Target, the MGS-like domain of the bifunctional purine biosynthesis protein PurH from Microcystis aeruginosa: MGRLALISVTDKTGIVDFARQLTEEFDFEIISSGGTAKTLQSAGIPVIKVGEYTGSPEILGGRVKTLHPRIHGGILARRDWQSDLAEMEANQIRPFDLVVVNLYPFEQTIANPDVTTAQAIEQIDIGGPAMLRASAKNFAHLTVIS

Starting design, a 65-residue minibinder: RYLFFYAPPNIDKDFLKLSLSYAKDLAENDPDFSDDVVDEIDKVLKEVDSRPEPKPYFLFFPSKN

A model of the two together, with the target as the first chain:
Amino acid sequence: MGRLALISVTDKTGIVDFARQLTEEFDFEIISSGGTAKTLQSAGIPVIKVGEYTGSPEILGGRVKTLHPRIHGGILARRDWQSDLAEMEANQIRPFDLVVVNLYPFEQTIANPDVTTAQAIEQIDIGGPAMLRASAKNFAHLTVIS
Amino acid sequence: RYLFFYAPPNIDKDFLKLSLSYAKDLAENDPDFSDDVVDEIDKVLKEVDSRPEPKPYFLFFPSKN
Repeated sequence: MGRLALISVTDKTGIVDFARQLTEEFDFEIISSGGTAKTLQSAGIPVIKVGEYTGSPEILGGRVKTLHPRIHGGILARRDWQSDLAEMEANQIRPFDLVVVNLYPFEQTIANPDVTTAQAIEQIDIGGPAMLRASAKNFAHLTVIS
Repeated sequence: RYLFFYAPPNIDKDFLKLSLSYAKDLAENDPDFSDDVVDEIDKVLKEVDSRPEPKPYFLFFPSKN
């Protein structure tokens, strides 16, 4: 069982080459969603989609995809705590060794004079900031790039 | 905006170098970050080859805007 990465990026710079080396040279499996998953899959890189990993589909127009115990438990797991290890095993949670998340800047959305309020609201990113905050809280146990 | 990178002390050297190289690509191709950020990441990459003991790596760079 190899290492696990969670990759969700708006900026695709360098991500294909990075992910290829992770899977080919560093024994990583990659969990990803949305445009990131499509980009990696189009380049022939094996990806497990978030919904496939969690067993929960993306719902409510994509508003709920990464807000799931298997995702956040994998980020927040304290690997030196026996009780956490036991709970992870009981709940089929694999720890992430790498989290790569960058956020779409909301300021760019609202700088467009043609954007509607409804369009602006849908560009408010929830999952990305939550994953970043979880990674920062648990930084001692994983590599984080944001 | 920010560029944030953290690696725990037990990270293996080759994975750390790959991860830092990716962080460098992000900074190098983003006009919101100065060339000083790229230079700083390059300094860390050189240090990794000579590190005598495990240590964490923490990099945090605010963008110009």

The site centered on the target strand ending in Val144, Ile145 and Ser146, which paired with the binder's first strand through backbone hydrogen bonds. On one side, the binder's first helix covered a hydrophobic patch around target Phe18, Leu22 and Phe26 and reached toward the Asp11 loop. On the other lay target Leu132, Ala136 and Phe139. All structures and outcomes here were computed predictions, plausible but untested by experiment.

Trial 1 made Tyr2Phe+Tyr6His+Ile11Ala. In the binder's first strand, Tyr2 grazed target Ser146 and Tyr6 lay against target Phe139, while loop residue Ile11 grazed target Thr143. Adding these mutations was predicted to leave binding about the same, and they were dropped. His6 hydrogen-bonded to the backbone of target Phe139 and Leu142, and Phe2 reached target Leu103 and Leu132, but the extra contacts brought no net benefit.

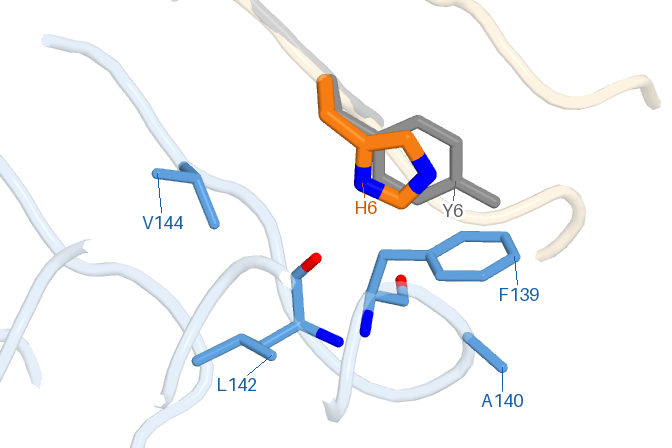
Tyr6His, with the old side chain gray, the new one orange, and target Phe139, Ala140, Leu142 and Val144 blue. Each close-up shows one of several predicted models, with close polar atoms joined by dashes; the text goes by what most predictions agree on, which may be fewer bonds.

Trial 2 made Tyr2Phe+Leu26Arg. Tyr2 still grazed target Ser146, and Leu26, in the first helix, only brushed target Asp11, Thr13 and Ile145. For this binder, the pair helped predicted binding and gave the new working design. Arg26 formed a salt bridge with target Asp11 and a hydrogen bond to the Ser146 backbone, while Phe2 met target Leu132. Arginine seemed the likelier contributor, since its long, positive side chain suited this acidic spot, though it was not tested alone.

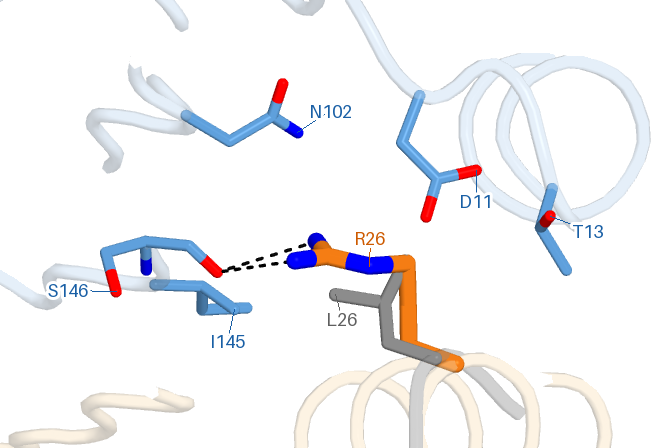
Leu26Arg beside target Asp11, Thr13, Asn102, Ile145 and Ser146.

Trial 3 made Phe5Leu+Tyr6His+Asp25Thr. Strand residues Phe5 and Tyr6 rested on target Ile145 and Phe139, respectively, and helix residue Asp25 skimmed target Thr13 and Gly14. Computed against the working design, the outcome was positive for binding, and all three were kept. Leu5 held the Ile145 contact, Thr25 stayed peripheral, and His6 added a hydrogen bond to the target Phe139 backbone. That bond may have helped, although the set containing His6 in trial 1 had been neutral.

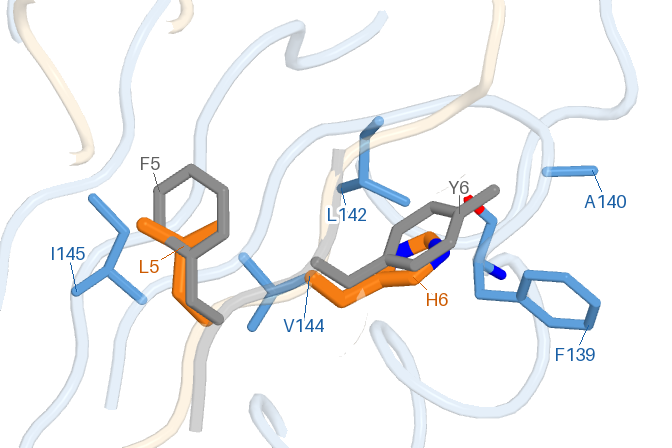
Tyr6His and Phe5Leu beside target Phe139, Val144 and Ile145.

Trial 4 made the reversions His6Tyr+Arg26Leu. His6 had bonded to the target Phe139 backbone, and Arg26 to target Asp11 and Ser146. Adding them was expected to weaken binding, so the working design stood. Those side-chain bonds disappeared, leaving Tyr6 against target Phe139 and Leu26 against target Thr13. Packing apparently could not replace the polar contacts, though the two positions' shares were unresolved.

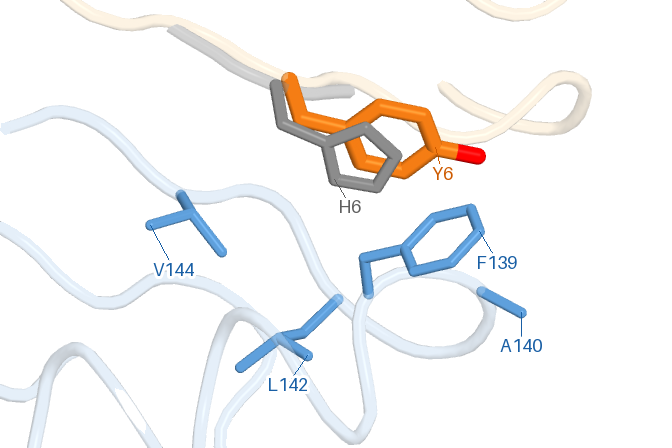
His6Tyr beside target Phe139, Ala140, Leu142 and Val144.

Trial 5 made Ile11Ala+Asp14Glu. Ile11 now leaned on target Thr143, and Asp14, early in the first helix, on target Phe26. The pair was binding-neutral in the model and was not kept. Ala11 scarcely reached Thr143, while Glu14 preserved both the charge and the Phe26 contact. The packing from binder Ile11 therefore seemed to matter little.

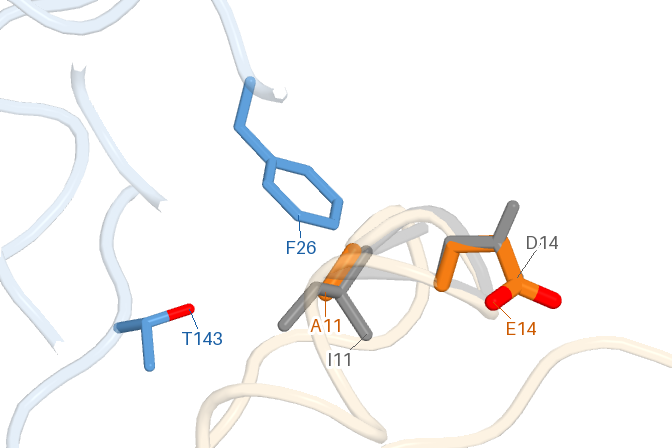
Asp14Glu and Ile11Ala beside target Phe26 and Thr143.

Trial 6 made Leu5Phe+Asp14Glu, at residues touching target Ile145 and Phe26, respectively. Against the working design, the computed outcome was flat for binding, and nothing was carried forward. Both replacements kept the same partners. Leucine and phenylalanine looked interchangeable at binder position 5, suggesting that the gain in trial 3 came from its other mutations.

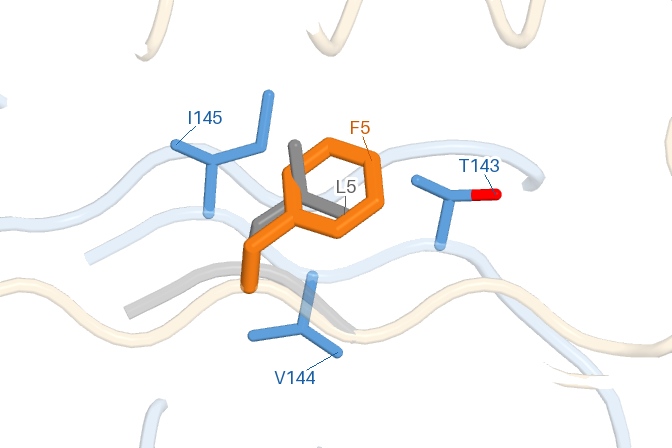
Leu5Phe beside target Thr143, Val144 and Ile145.

Trial 7 made His6Ile+Asp14Leu. His6 had lain against target Phe139 and bonded to its backbone, and Asp14 had touched target Phe26. Adding the pair was predicted to make binding slightly tighter, and both entered the working design. Ile6 gave up the side-chain hydrogen bond but contacted target Ala136, Phe139 and Val144, with the strand pairing intact. Leu14 put a nonpolar group against the target Phe26 ring. Either hydrophobic match could have supplied the small gain.

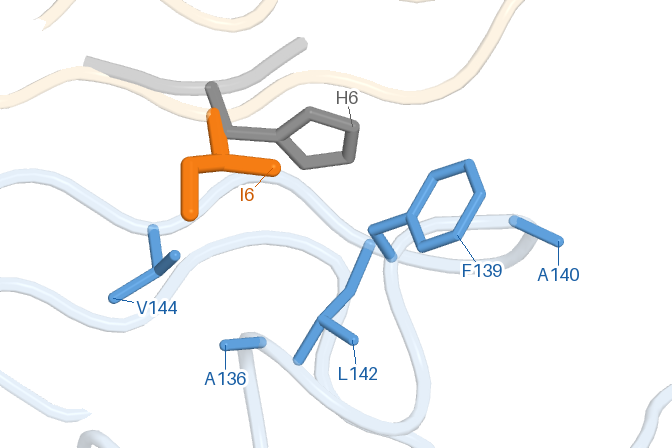
His6Ile beside target Ala136, Phe139 and Val144.

Trial 8 made Phe15Met+Arg26Thr in the first helix. Phe15 had nestled among target Leu22, Phe26, Phe28, Leu98 and Thr143, and Arg26 had linked target Asp11 and Ser146. For this binder, the pair greatly hindered predicted binding and was discarded. Met15 kept all those neighbors except Thr143, whereas Thr26 lost both polar bonds and only grazed target Thr13. Losing arginine was a likely cause, and flexible methionine may also have filled the pocket less well than a ring.

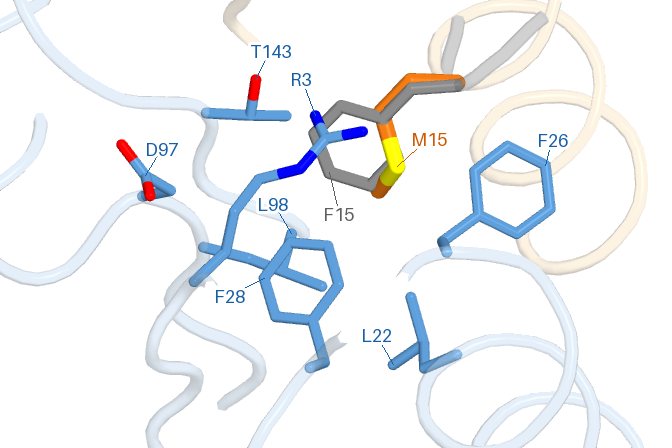
Phe15Met beside target Leu22, Phe26, Phe28, Leu98 and Thr143.

Trial 9 made Ile6His+Ile11Ala. Ile6 had covered target Ala136, Phe139 and Val144, and Ile11 had touched target Thr143. Computed against the working design, the outcome was negative for binding, and both isoleucines stayed. His6 regained its bond to the Phe139 backbone but lost the packing against Ala136 and Val144, and Ala11 hardly reached Thr143. Since Ile11Ala had been tolerated in trial 5, position 6 was the more plausible cause.

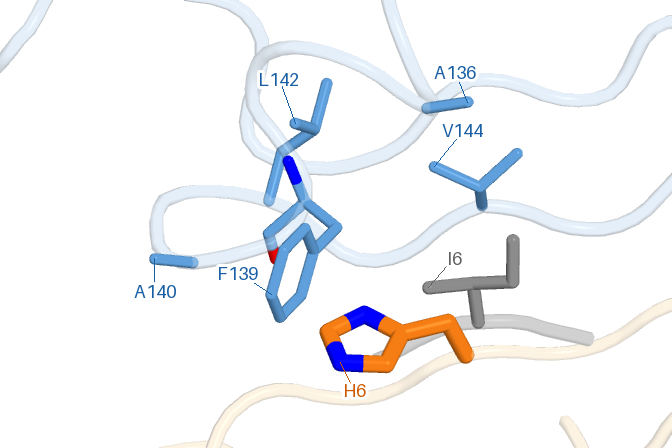
Ile6His beside target Ala136, Phe139, Ala140 and Val144.

Trial 10 made Leu18Phe+Phe58Ile. Helix residue Leu18 had sat among target Phe18, Gln21, Leu22 and Phe26, and Phe58, in the binder's second strand, against target Phe139. Adding these was expected to weaken binding, and they were set aside. The binder's new Phe18 reached no additional partners, Ile58 had no lasting target contact, and binder Ile11 and Phe15 lost their packing with target Thr143. Crowding under the helix or the missing aromatic contact could have been responsible.

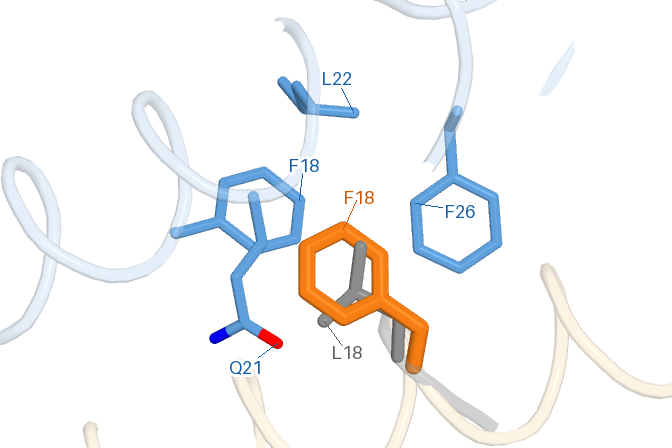
Binder Leu18Phe beside target Phe18, Gln21, Leu22 and Phe26.

Trial 11 made Ile6His+Ser19Ala+Pro62Glu. Ile6 had contacted target Ala136, Phe139 and Val144, helix residue Ser19 had brushed target Phe18 and Ile145, and second-strand Pro62 had no regular target partner. The set hindered modelled binding and was dropped. His6 lost Ala136 without gaining a hydrogen bond, while Ala19 and Glu62 added no contacts. Reduced packing at position 6 was one possible reason, but effects on the binder's own fold could not be excluded.

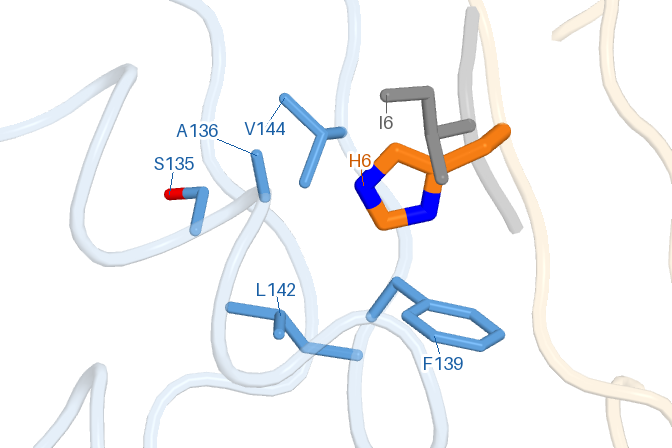
Ile6His beside target Ser135, Ala136, Phe139 and Val144.

Trial 12 made Leu5Ile+Asn29Tyr. Leu5 had rested on target Ile145, and Asn29, at the end of the first helix, on target Thr13. The computed comparison with the working design was flat for binding, so neither was kept. Each new residue retained its partner. Position 5 again seemed to accept another sizeable hydrophobe, and the ring at position 29 found nothing more to touch.

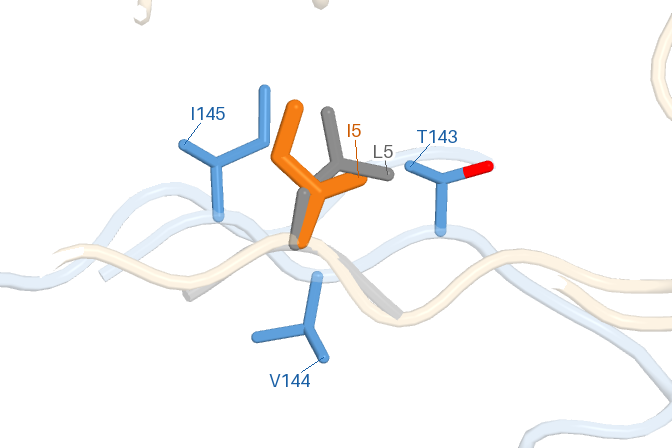
Leu5Ile beside target Thr143, Val144 and Ile145.

Trial 13 made Ile6His+Lys43Ser+Lys55Arg. Ile6 had touched target Ala136, Phe139 and Val144, whereas Lys43 in the second helix and Lys55 in a loop made no persistent target contact. Adding the set was predicted to make little difference to binding, and the working design stood. His6 again traded packing for the Phe139 backbone bond, and the other two stayed off the interface. The contacts did not explain the difference from trials 9 and 11, so any advantage of isoleucine was probably modest.

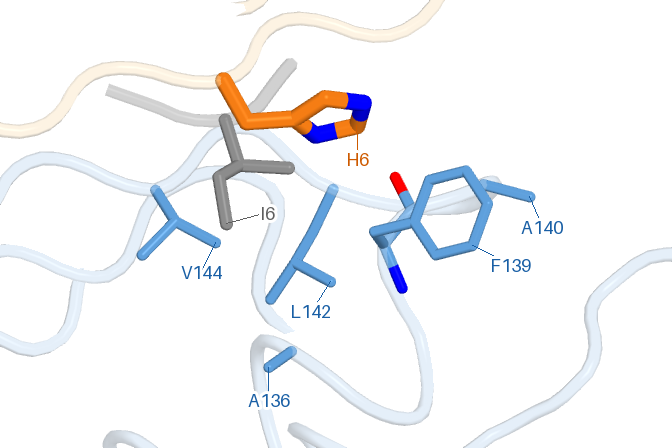
Ile6His beside target Ala136, Phe139, Leu142 and Val144.

Trial 14 made Ala7Trp+Ser19Asn. Strand residue Ala7 had lightly touched target Phe139, Leu142 and Thr143, and Ser19 had grazed target Phe18 and Ile145. For this binder, the pair hindered predicted binding and was not kept. Asn19 pressed closer to its neighbors, but Trp7 gained little for its bulk, and the binder's adjoining loop lost contacts, including the salt bridge from Asp12 to target Arg3. The larger side chains may have displaced that loop.

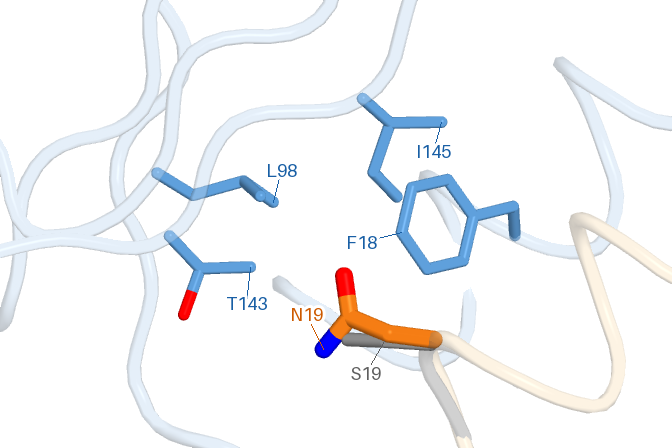
Ser19Asn beside target Phe18, Leu98, Thr143 and Ile145.

Trial 15 made Ile6His+Arg26Leu. Ile6 had lain against target Ala136, Phe139 and Val144, and Arg26 had bonded to target Asp11 and Ser146. Computed against the working design, the outcome was strongly negative for binding, and the pair was rejected. His6 lost Ala136 but bonded to the Phe139 backbone, while Leu26 made neither of arginine's bonds. Other sets containing Ile6His had cost less or nothing, which pointed to the loss of Arg26 as the main cause.

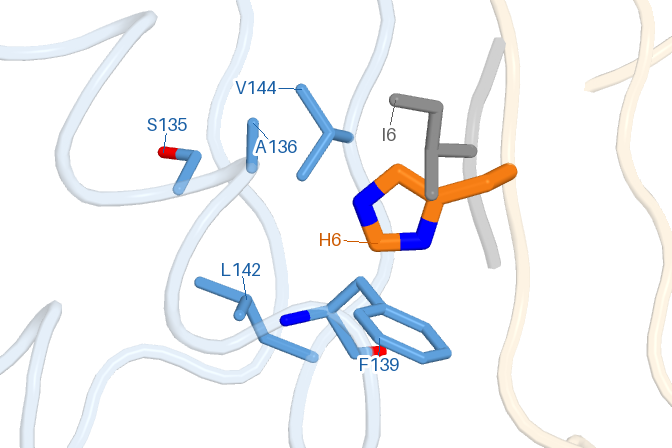
Ile6His beside target Ser135, Ala136, Phe139, Leu142 and Val144.

The best design overall came from trial 7 and carried Tyr2Phe+Phe5Leu+Tyr6Ile+Asp14Leu+Asp25Thr+Leu26Arg. It was predicted to bind far better than the start, with a confidently modelled interface.

Final design: RFLFLIAPPNIDKLFLKLSLSYAKTRAENDPDFSDDVVDEIDKVLKEVDSRPEPKPYFLFFPSKN

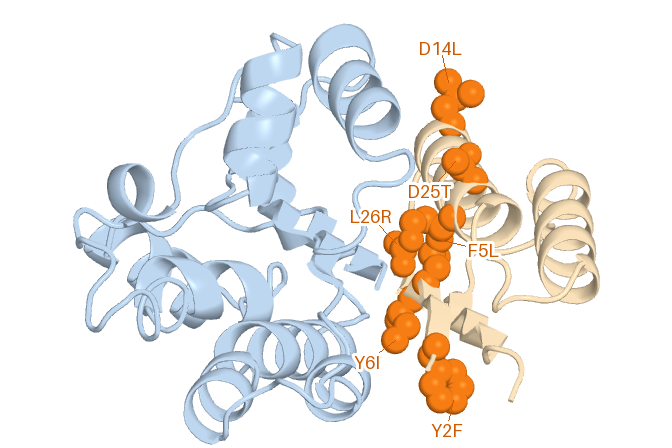
The final complex, with the target pale blue, the binder pale orange and side chains that differ from the start as orange spheres.

The predictions favored a binder strand paired to target Ser146 and Val144 through the backbone of positions 4 and 6, with hydrophobic side chains along it. Position 5 accepted leucine, isoleucine or phenylalanine, and isoleucine had a modest, uncertain edge over histidine at position 6. In the helix, binder Phe15, Leu18 and Tyr22 covered the hydrophobic patch, although Tyr22, like Phe4, was never varied. The most consistent preference was for arginine at binder position 26, linking target Asp11 and the Ser146 backbone. Every set that removed it weakened predicted binding.

The predictions also disfavored sets that enlarged binder positions 7 and 19, replaced Phe15, or enlarged Leu18 while removing the Phe58 ring, though none of these mutations was isolated. They favored preserving the strand pairing, the fit of the hydrophobic helix face and the salt bridges to target Asp11 and Arg3 over simply adding bulk.